User: My starting design is a 91-residue minibinder against meso-butanediol dehydrogenase/(S,S)-butanediol dehydrogenase/diacetyl reductase from Actinomycetes. How does it sit?

Target: MTKTDGDVFGRLDGRVVLVTGAASGIGAASVRLFRAVGAEVVGVDLVAGEGIVQADVSDPAQVAEVVDAVASRHGRLDVVHGNAGVNVPGRPHSLTDADYRKVMGVCCDANFYLVRSAVGHMRAHGGVFVFTSSMCGVAATPRSPVYNMAKHALIGLAQSVAVDYGAQGIRAVALVTGPTHTGMVDELWPPGPLRDSLAATTSAGRLAAPEEQARAAVFAALPGSSFLTGCALTVDGGATAGWNEMARTMLTLKAV

Starting design: GLRESYRSFLREVQRKVRDLLAAVEATDDKEELRALMRGHARQLAAAKEAAMERHRGRSEEERARIREVYDAIIVAQMAPHPLYLYNLLVH

The two are predicted to dock like this:
């Protein structure tokens, strides 16, 4: 850990970071912000893009190949931000086996594959896994049972990594994220009262910028967070802290 | 009167929210769900602008306050659905 006067958490100068789901949203912000603290960053996504390694993270062979290539090319691997995710709406009785495998494969299995492939590159110097979970990792949203299962599972995976590898300086943190302003939000909740109704679900009265979730990922990975492991870090603007819609609605009506 | 305008708009928003939720319950297809939400956003915006036309003769300060009331009605009638819809549609 660096001991600079204004920086109790340190930096990641010379460290190597792998980010999945990197082409957009939280993942793209994560790439930028890990670089801003000095890391060399490799992004992975199904979607091709500048500086993006194209891979399907639900395929364990492709994960192993990408992880080993990054570690070989850069001589080390220090942080893995498992951020890829997908949901398929439905109730348990109407979801197909293919729906189940799609959601579990991307949201849950991919993160296990990242751990399995990456820990060997970290045992000599330590490392950090950050998993993008969700408020759906600690409570259930309707018509998303497999997504809820997968996001809950990531907290268990973070705990398992901490227990099994903590003595080797390997840490794992699951981010419990809240409503985040991505391109889909602009499309489906345009500025105005619809956007305001979504914003009212948080205590902060707004959605997170993708950078706010990514800064939590960076925070979890910084040297100063050395005792932060095996846990869920809530970054939801207070969305799960209470009945924010009820409180916000009452304040709005009172102003009329 | 203004009170009647607010009540009329409230009933219209309640109906649109009810219709959205019924349509959302009728399909698990994510693209259909997203299309329903886009249509809902357009319909609410159109309904609000139509309601504001009834107030063309008022001062801009007064119209701004009326607009805030219409916005508050939309916010209130959407609760508690926004987080459910967000989780259903975004990922």
């Amino acid at each position: 850990m660096t001991k600079t006067d204004g920086d109790v958490f340190g930096r990641l100068d010379g460290r190597v970071v792998l980010v999945t789901g990197a082409a957009s949203g939280i993942g793209a912000a994560s790439v930028r912000l890990f670089r801003a603290v000095g890391a060399e960053v490799v992004g992975v996504d199904l979607v091709a893009g500048e500086g993006i390694v194209q891979a399907d993270v639900s395929d364990p062979a492709q994960v192993a190949e990408v992880v080993d290539a990054v570690a070989s090319r850069h001589g080390r691997l220090d942080v893995v931000h498992g951020n890829a995710g997908v949901n398929v709406p439905g109730r348990p009785h109407s979801l197909t086996d293919a729906d189940y495998r799609k959601v579990m494969g991307v949201c849950c299995d991919a993160n296990f594959y990242l751990v399995r492939s990456a820990v060997g590159h970290m045992r000599a110097h330590g490392g950090v896994f950050v998993f993008t979970s969700s408020m759906c990792g600690v409570a259930a949203t309707p018509r998303s049972p497999v997504y809820n299962m997968a996001k809950h599972a990531l907290i268990g995976l973070a705990q398992s990594v901490a227990v099994d590898y903590g003595a080797q300086g390997i840490r794992a943190v699951a981010l419990v994220t809240g409503p985040t302003h991505t391109g889909m939000v602009d499309e489906l909740w345009p500025p105005g009262p619809l956007r305001d109704s979504l914003a009212a679900t948080t205590s902060a009265g707004r959605l997170a910028a993708p950078e706010e979730q990514a800064r939590a990922a960076v925070f979890a990975a910084l040297p100063g967070s050395s005792f932060l492991t095996g846990c869920a870090l809530t970054v939801d603007g207070g969305a799960t802290a209470g009945w924010n819609e009820m409180a916000r609605t009452m304040l709005t009506l009172k102003a009329v | 009167g203004l009170r009647e305008s607010y009540r009329s708009f409230l009933r219209e928003v309640q109906r649109k929210v009810r219709d959205l939720l019924a349509a959302v319950e009728a399909t698990d297809d994510k693209e259909e769900l997203r299309a329903l939400m886009r249509g809902h956003a357009r319909q609410l915006a159109a309904a609000k602008e139509a309601a504001m036309e009834r107030h063309r003769g008022r001062s801009e300060e007064e119209r701004a306050r009326i607009r805030e009331v219409y916005d508050a009605i939309i916010v209130a009638q959407m609760a508690p659905h926004p987080l459910y819809l967000y989780n259903l549609l975004v990922h």

Reply: The binder's second and third helices cover a largely hydrophobic patch around target Leu188, Trp189, Leu194 and Leu198, and its C-terminus reaches target Tyr147. Binder Glu25, Asp28 and Arg38 form salt bridges with target Arg91, Arg143 and Glu187, respectively. Every structure and binding effect here comes from computation, not measurement.

User: With that as the parent sequence, what do M37F and R38N do together?

Reply: The predicted effect is strongly negative. In the parent, binder Met37 rests against target Leu188, Trp189 and Leu194, while Arg38 pairs with target Glu187. Neutral asparagine cannot keep that salt bridge, but this design has no reliable modelled placement, so neither replacement can be singled out.

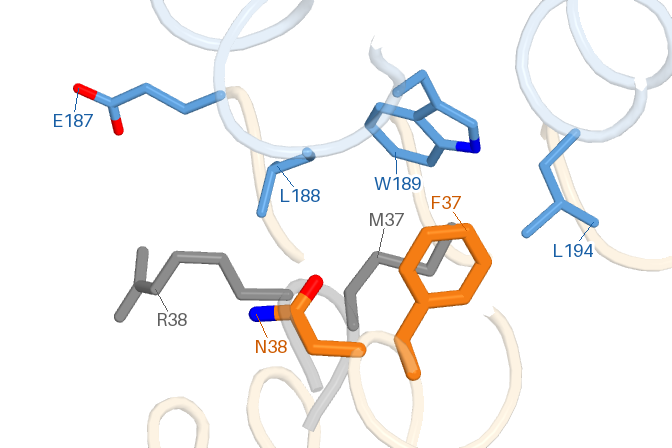
M37F and R38N, with old side chains gray, new ones orange, and target Glu187, Leu188, Trp189 and Leu194 blue. These views use one predicted model apiece and draw its polar contacts as dashes; the text goes by what most predictions agree on, which may be fewer bonds.

User: What about R38A with L85V?

Reply: This pair also has a strongly negative predicted effect. Alanine removes the charge facing target Glu187, and valine shortens a side chain that lay against target Trp189. Either loss could matter, though the binder's position is too uncertain to describe new contacts.

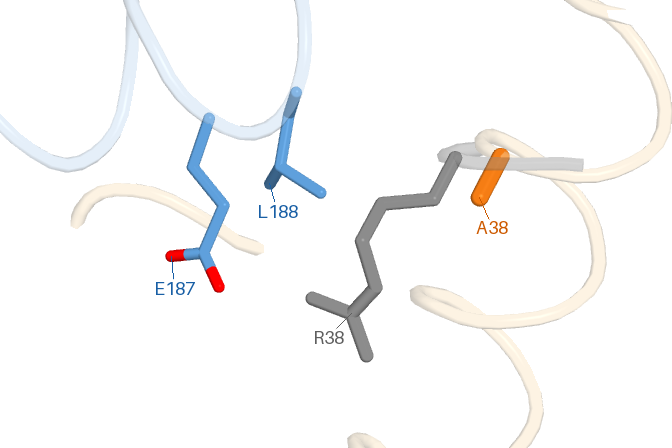
R38A beside target Glu187 and Leu188.

User: And M37F alone?

Reply: Its predicted effect is negative. Phenylalanine keeps methionine's contacts with target Leu188 and Trp189 but loses Leu194. Nearby, binder His40 and Ala41 lose touch with target Leu194 and Pro190, respectively, suggesting that a rigid ring fits less well than a flexible chain.

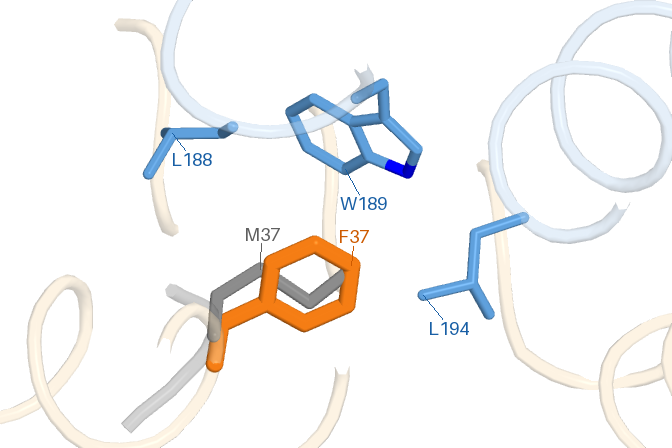
M37F with target Leu188, Trp189 and Leu194.

User: How does a design with K48A and Y84V fare?

Reply: The effect is predicted to be strongly negative. Binder Lys48 only grazes target Pro193, and alanine makes no lasting contact. Binder Tyr84 lies against target Pro142 and Arg143 and hydrogen-bonds to the arginine, whereas valine keeps only Pro142. Losing tyrosine seems the likelier cause, although the two replacements are not separated.

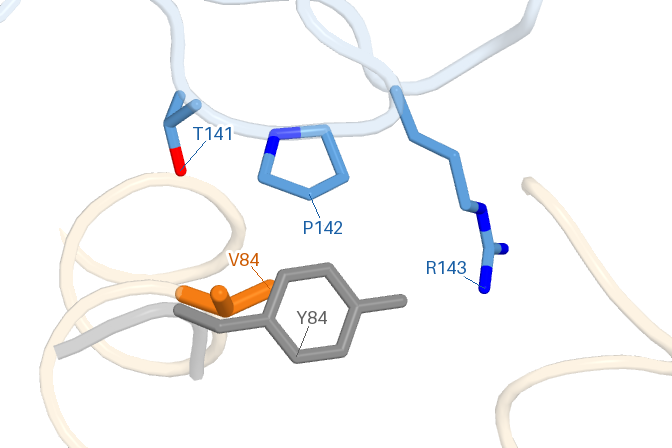
Y84V near target Thr141, Pro142 and Arg143.

User: What does Y86T do?

Reply: It has a large negative predicted effect. Binder Tyr86 nestles among target Pro179, Val185, Trp189 and Leu198 and hydrogen-bonds to the backbone of Thr180. No trustworthy bound arrangement emerges with threonine, which is probably too short to fill that space or reach that backbone.

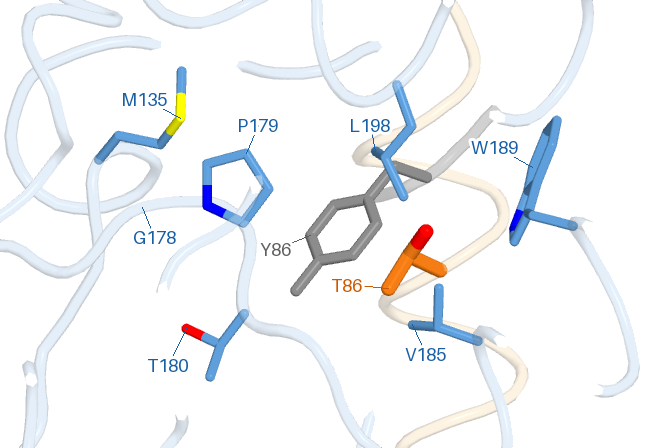
Y86T among target Pro179, Thr180, Val185, Trp189 and Leu198.

User: And M78N?

Reply: The predicted effect is positive, and this design becomes the parent sequence. Binder Met78, on the third helix, touches target Leu194 and Ser197; asparagine keeps only Leu194. Binder Leu89 also loses contact with target Trp189. The contacts do not explain the gain.

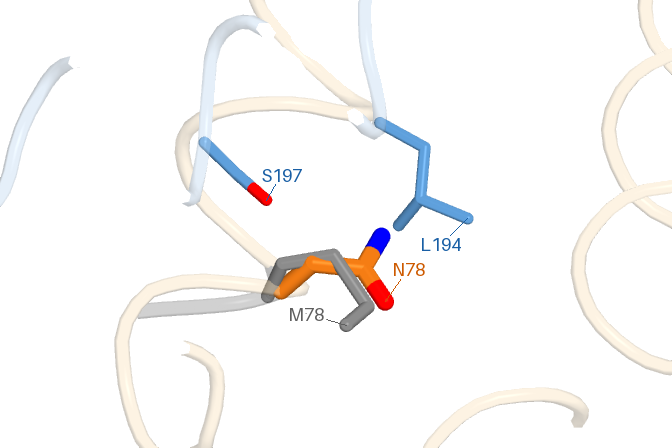
M78N beside target Leu194 and Ser197.

User: What happens with L88A on that parent?

Reply: Here the predicted effect is strongly negative. Binder Leu88 sits against target Pro89 and Arg143, which alanine hardly reaches. Binder Asp28 gains a salt bridge with target Arg91, but that apparently cannot make up for the packing lost here and elsewhere.

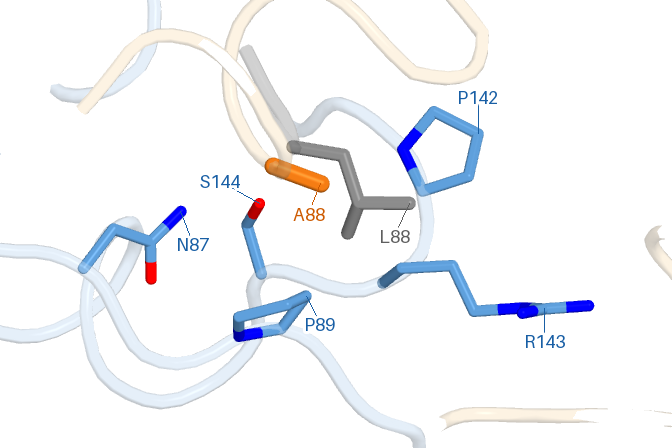
L88A with target Asn87, Pro89, Arg143 and Ser144.

User: How about H91G?

Reply: The prediction is a strongly negative effect. The binder's terminal histidine leans on target Val86 and Tyr147 and makes a backbone-to-backbone hydrogen bond with target Asn87. Glycine only brushes these residues. It could in principle make the same bond, so the side chain probably helps hold the terminus in place.

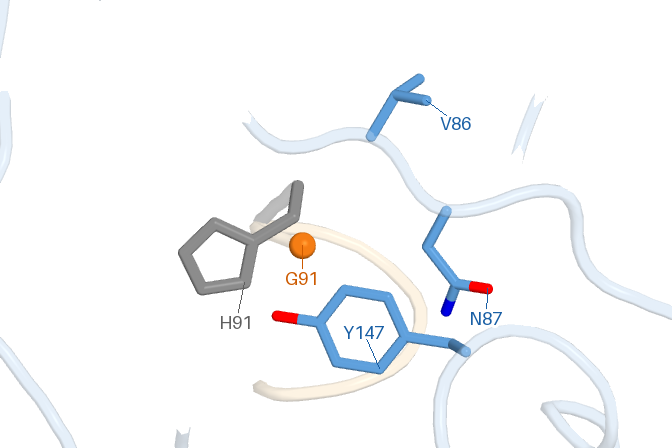
H91G near target Val86, Asn87 and Tyr147.

User: What does N78T give?

Reply: A negative predicted effect, so binder Asn78 stays. Threonine retains the contact with target Leu194 and adds a hydrogen bond to target Ser197, which leaves the decline unexplained by contacts. One possibility is that its beta-branched side chain suits the helix poorly.

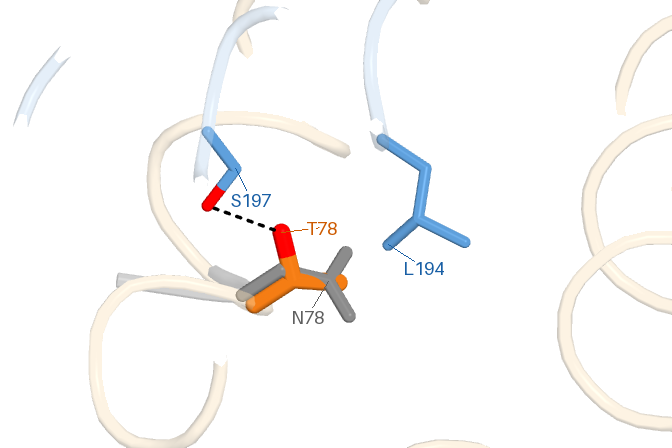
N78T beside target Leu194 and Ser197.

User: And D71Y together with I73S?

Reply: Their predicted effect is strongly negative. Binder Asp71 touches target Pro193; tyrosine keeps that contact and adds hydrogen bonds to target Asp196 and the Gly192 backbone. Binder position 73 only skims the target as either isoleucine or serine. Elsewhere, binder Leu89 replaces Leu85 against target Trp189. These contacts offer no clear explanation, though losing isoleucine might weaken the binder's own packing.

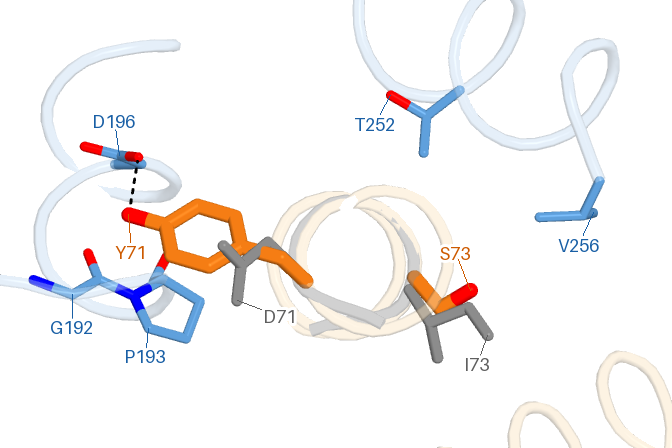
D71Y and I73S with target Gly192, Pro193, Asp196, Thr252 and Val256.

User: What about L33M with P82S?

Reply: Together they have a positive predicted effect, and both join M78N in the parent sequence. Binder residue 33 touches target Pro89 before and after. Binder Pro82 lay against target Ser197 and Leu198; serine keeps Leu198 and hydrogen-bonds to both the side chain and backbone of Ser197. Binder Ala79 also takes over from Val75 against that target serine. The new bonds, or removing a proline from a helix, may help, but the credit belongs to the pair.

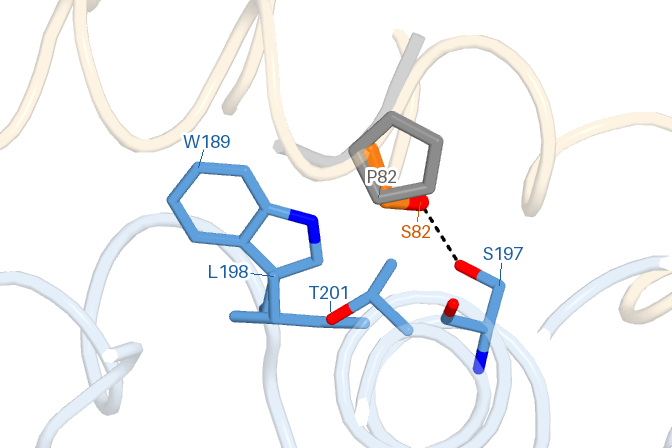
P82S among target Trp189, Ser197, Leu198 and Thr201.

User: How does S82D compare?

Reply: The predicted effect is about neutral, and the parent sequence keeps Ser82. Aspartate still hydrogen-bonds to target Ser197, trades the bond to that residue's backbone for one to the backbone of Leu198, and adds one to target Trp189. The cost of partly burying a charge may cancel any benefit.

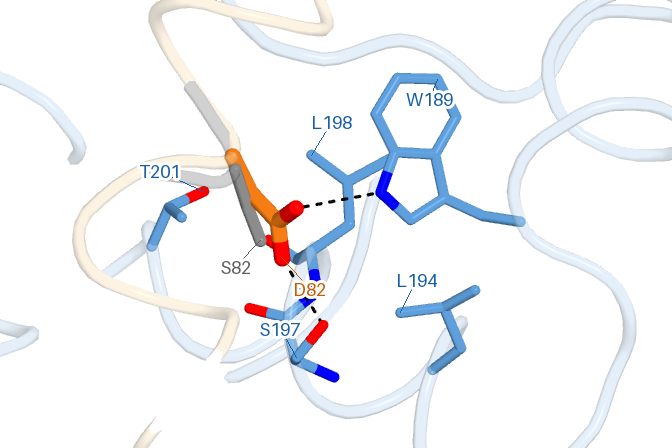
S82D with target Trp189, Ser197 and Leu198.

User: And K48A with L89M?

Reply: This design is predicted to be essentially unchanged, and neither replacement is kept. Methionine rests on target Leu188 as leucine did, while alanine gives up only lysine's glancing contact with target Pro193. That tolerance hints that Y84V drove the earlier loss when paired with K48A, although the parent was different.

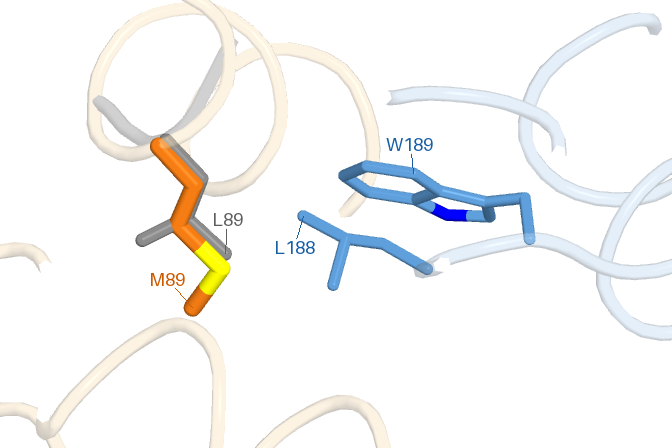
L89M beside target Leu188 and Trp189.

User: What does M37Y do?

Reply: The predicted effect comes out negative. Tyrosine retains methionine's contacts with target Leu188, Trp189 and Leu194 and adds a hydrogen bond to Trp189. However, binder Ala41 loses target Pro190, and binder Leu85 loses target Trp189 as Leu89 gains it. As with phenylalanine, the ring seems to disturb its neighbours.

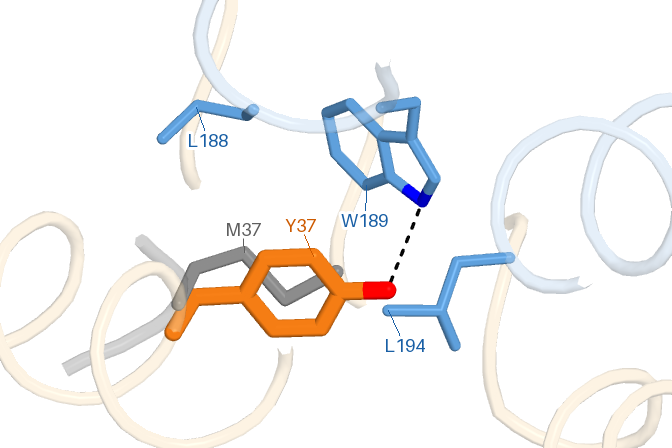
M37Y with target Leu188, Trp189 and Leu194.

User: How about A41H and V75F?

Reply: For this pair the predicted effect is negative. Histidine keeps alanine's contact with target Pro190 and adds Leu188 and a hydrogen bond to the Glu187 backbone. Binder Val75 touches target Pro193 and Asp196; phenylalanine leaves Pro193 and extends to target Ala200, Arg248, Thr249 and Thr252. Meanwhile binder Ser82 loses its bond to the target backbone, and binder Leu83 and Asn87 lose some packing, so the added bulk may unseat the third helix.

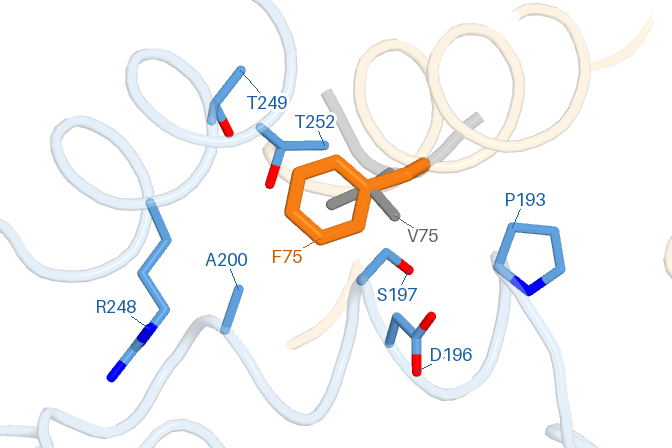
V75F among target Pro193, Asp196, Ser197, Ala200, Arg248, Thr249 and Thr252.

User: And S82V with L83I?

Reply: A negative effect is predicted. Isoleucine touches target Met135, Pro179 and Thr201, just as leucine does. Valine lies against target Trp189, Ser197 and Leu198 but lacks serine's hydrogen bonds. That loss could be responsible, as could placing two beta-branched residues side by side in a helix.

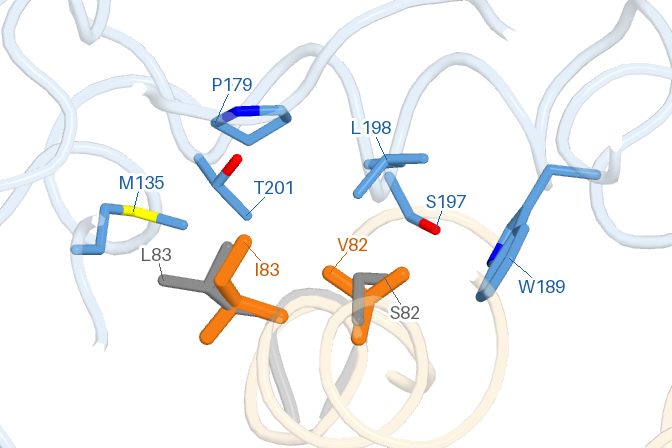
S82V and L83I with target Met135, Pro179, Trp189, Ser197, Leu198 and Thr201.

User: Which design is best overall?

Reply: The one carrying L33M, M78N and P82S. Their combined predicted effect relative to the start is strongly positive, and the interface is modelled with confidence.

Final design: GLRESYRSFLREVQRKVRDLLAAVEATDDKEEMRALMRGHARQLAAAKEAAMERHRGRSEEERARIREVYDAIIVAQNAPHSLYLYNLLVH

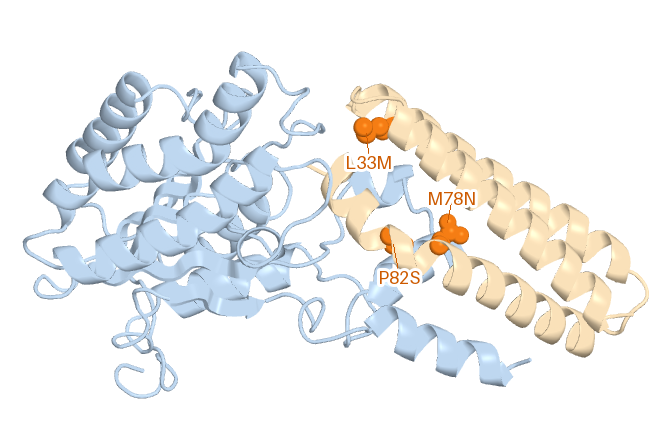
The final complex, with the target pale blue, the binder pale orange and the side chains changed by L33M, M78N and P82S as orange spheres.

User: What does this target want from a binder?

Reply: The predictions favor an interface anchored by the binder's C-terminal stretch: aromatic Tyr86 in the hydrophobic pocket by target Trp189, Leu88 against target Pro89 and Arg143, and His91 against target Tyr147. Shrinking any of these is predicted to be very costly. Binder Tyr84 and positively charged Arg38, facing target Arg143 and Glu187, also look worth keeping, though that evidence comes from paired replacements.

Around target Leu194, Ser197 and Leu198, the predictions favor flexible methionine over an aromatic ring at binder position 37, asparagine over methionine or threonine at 78, and probably a small hydrogen-bonding residue, serine or aspartate, at 82. They argue against enlarging binder positions 41 and 75 together, and against trusting added contacts alone, since several designs gain hydrogen bonds yet fare worse.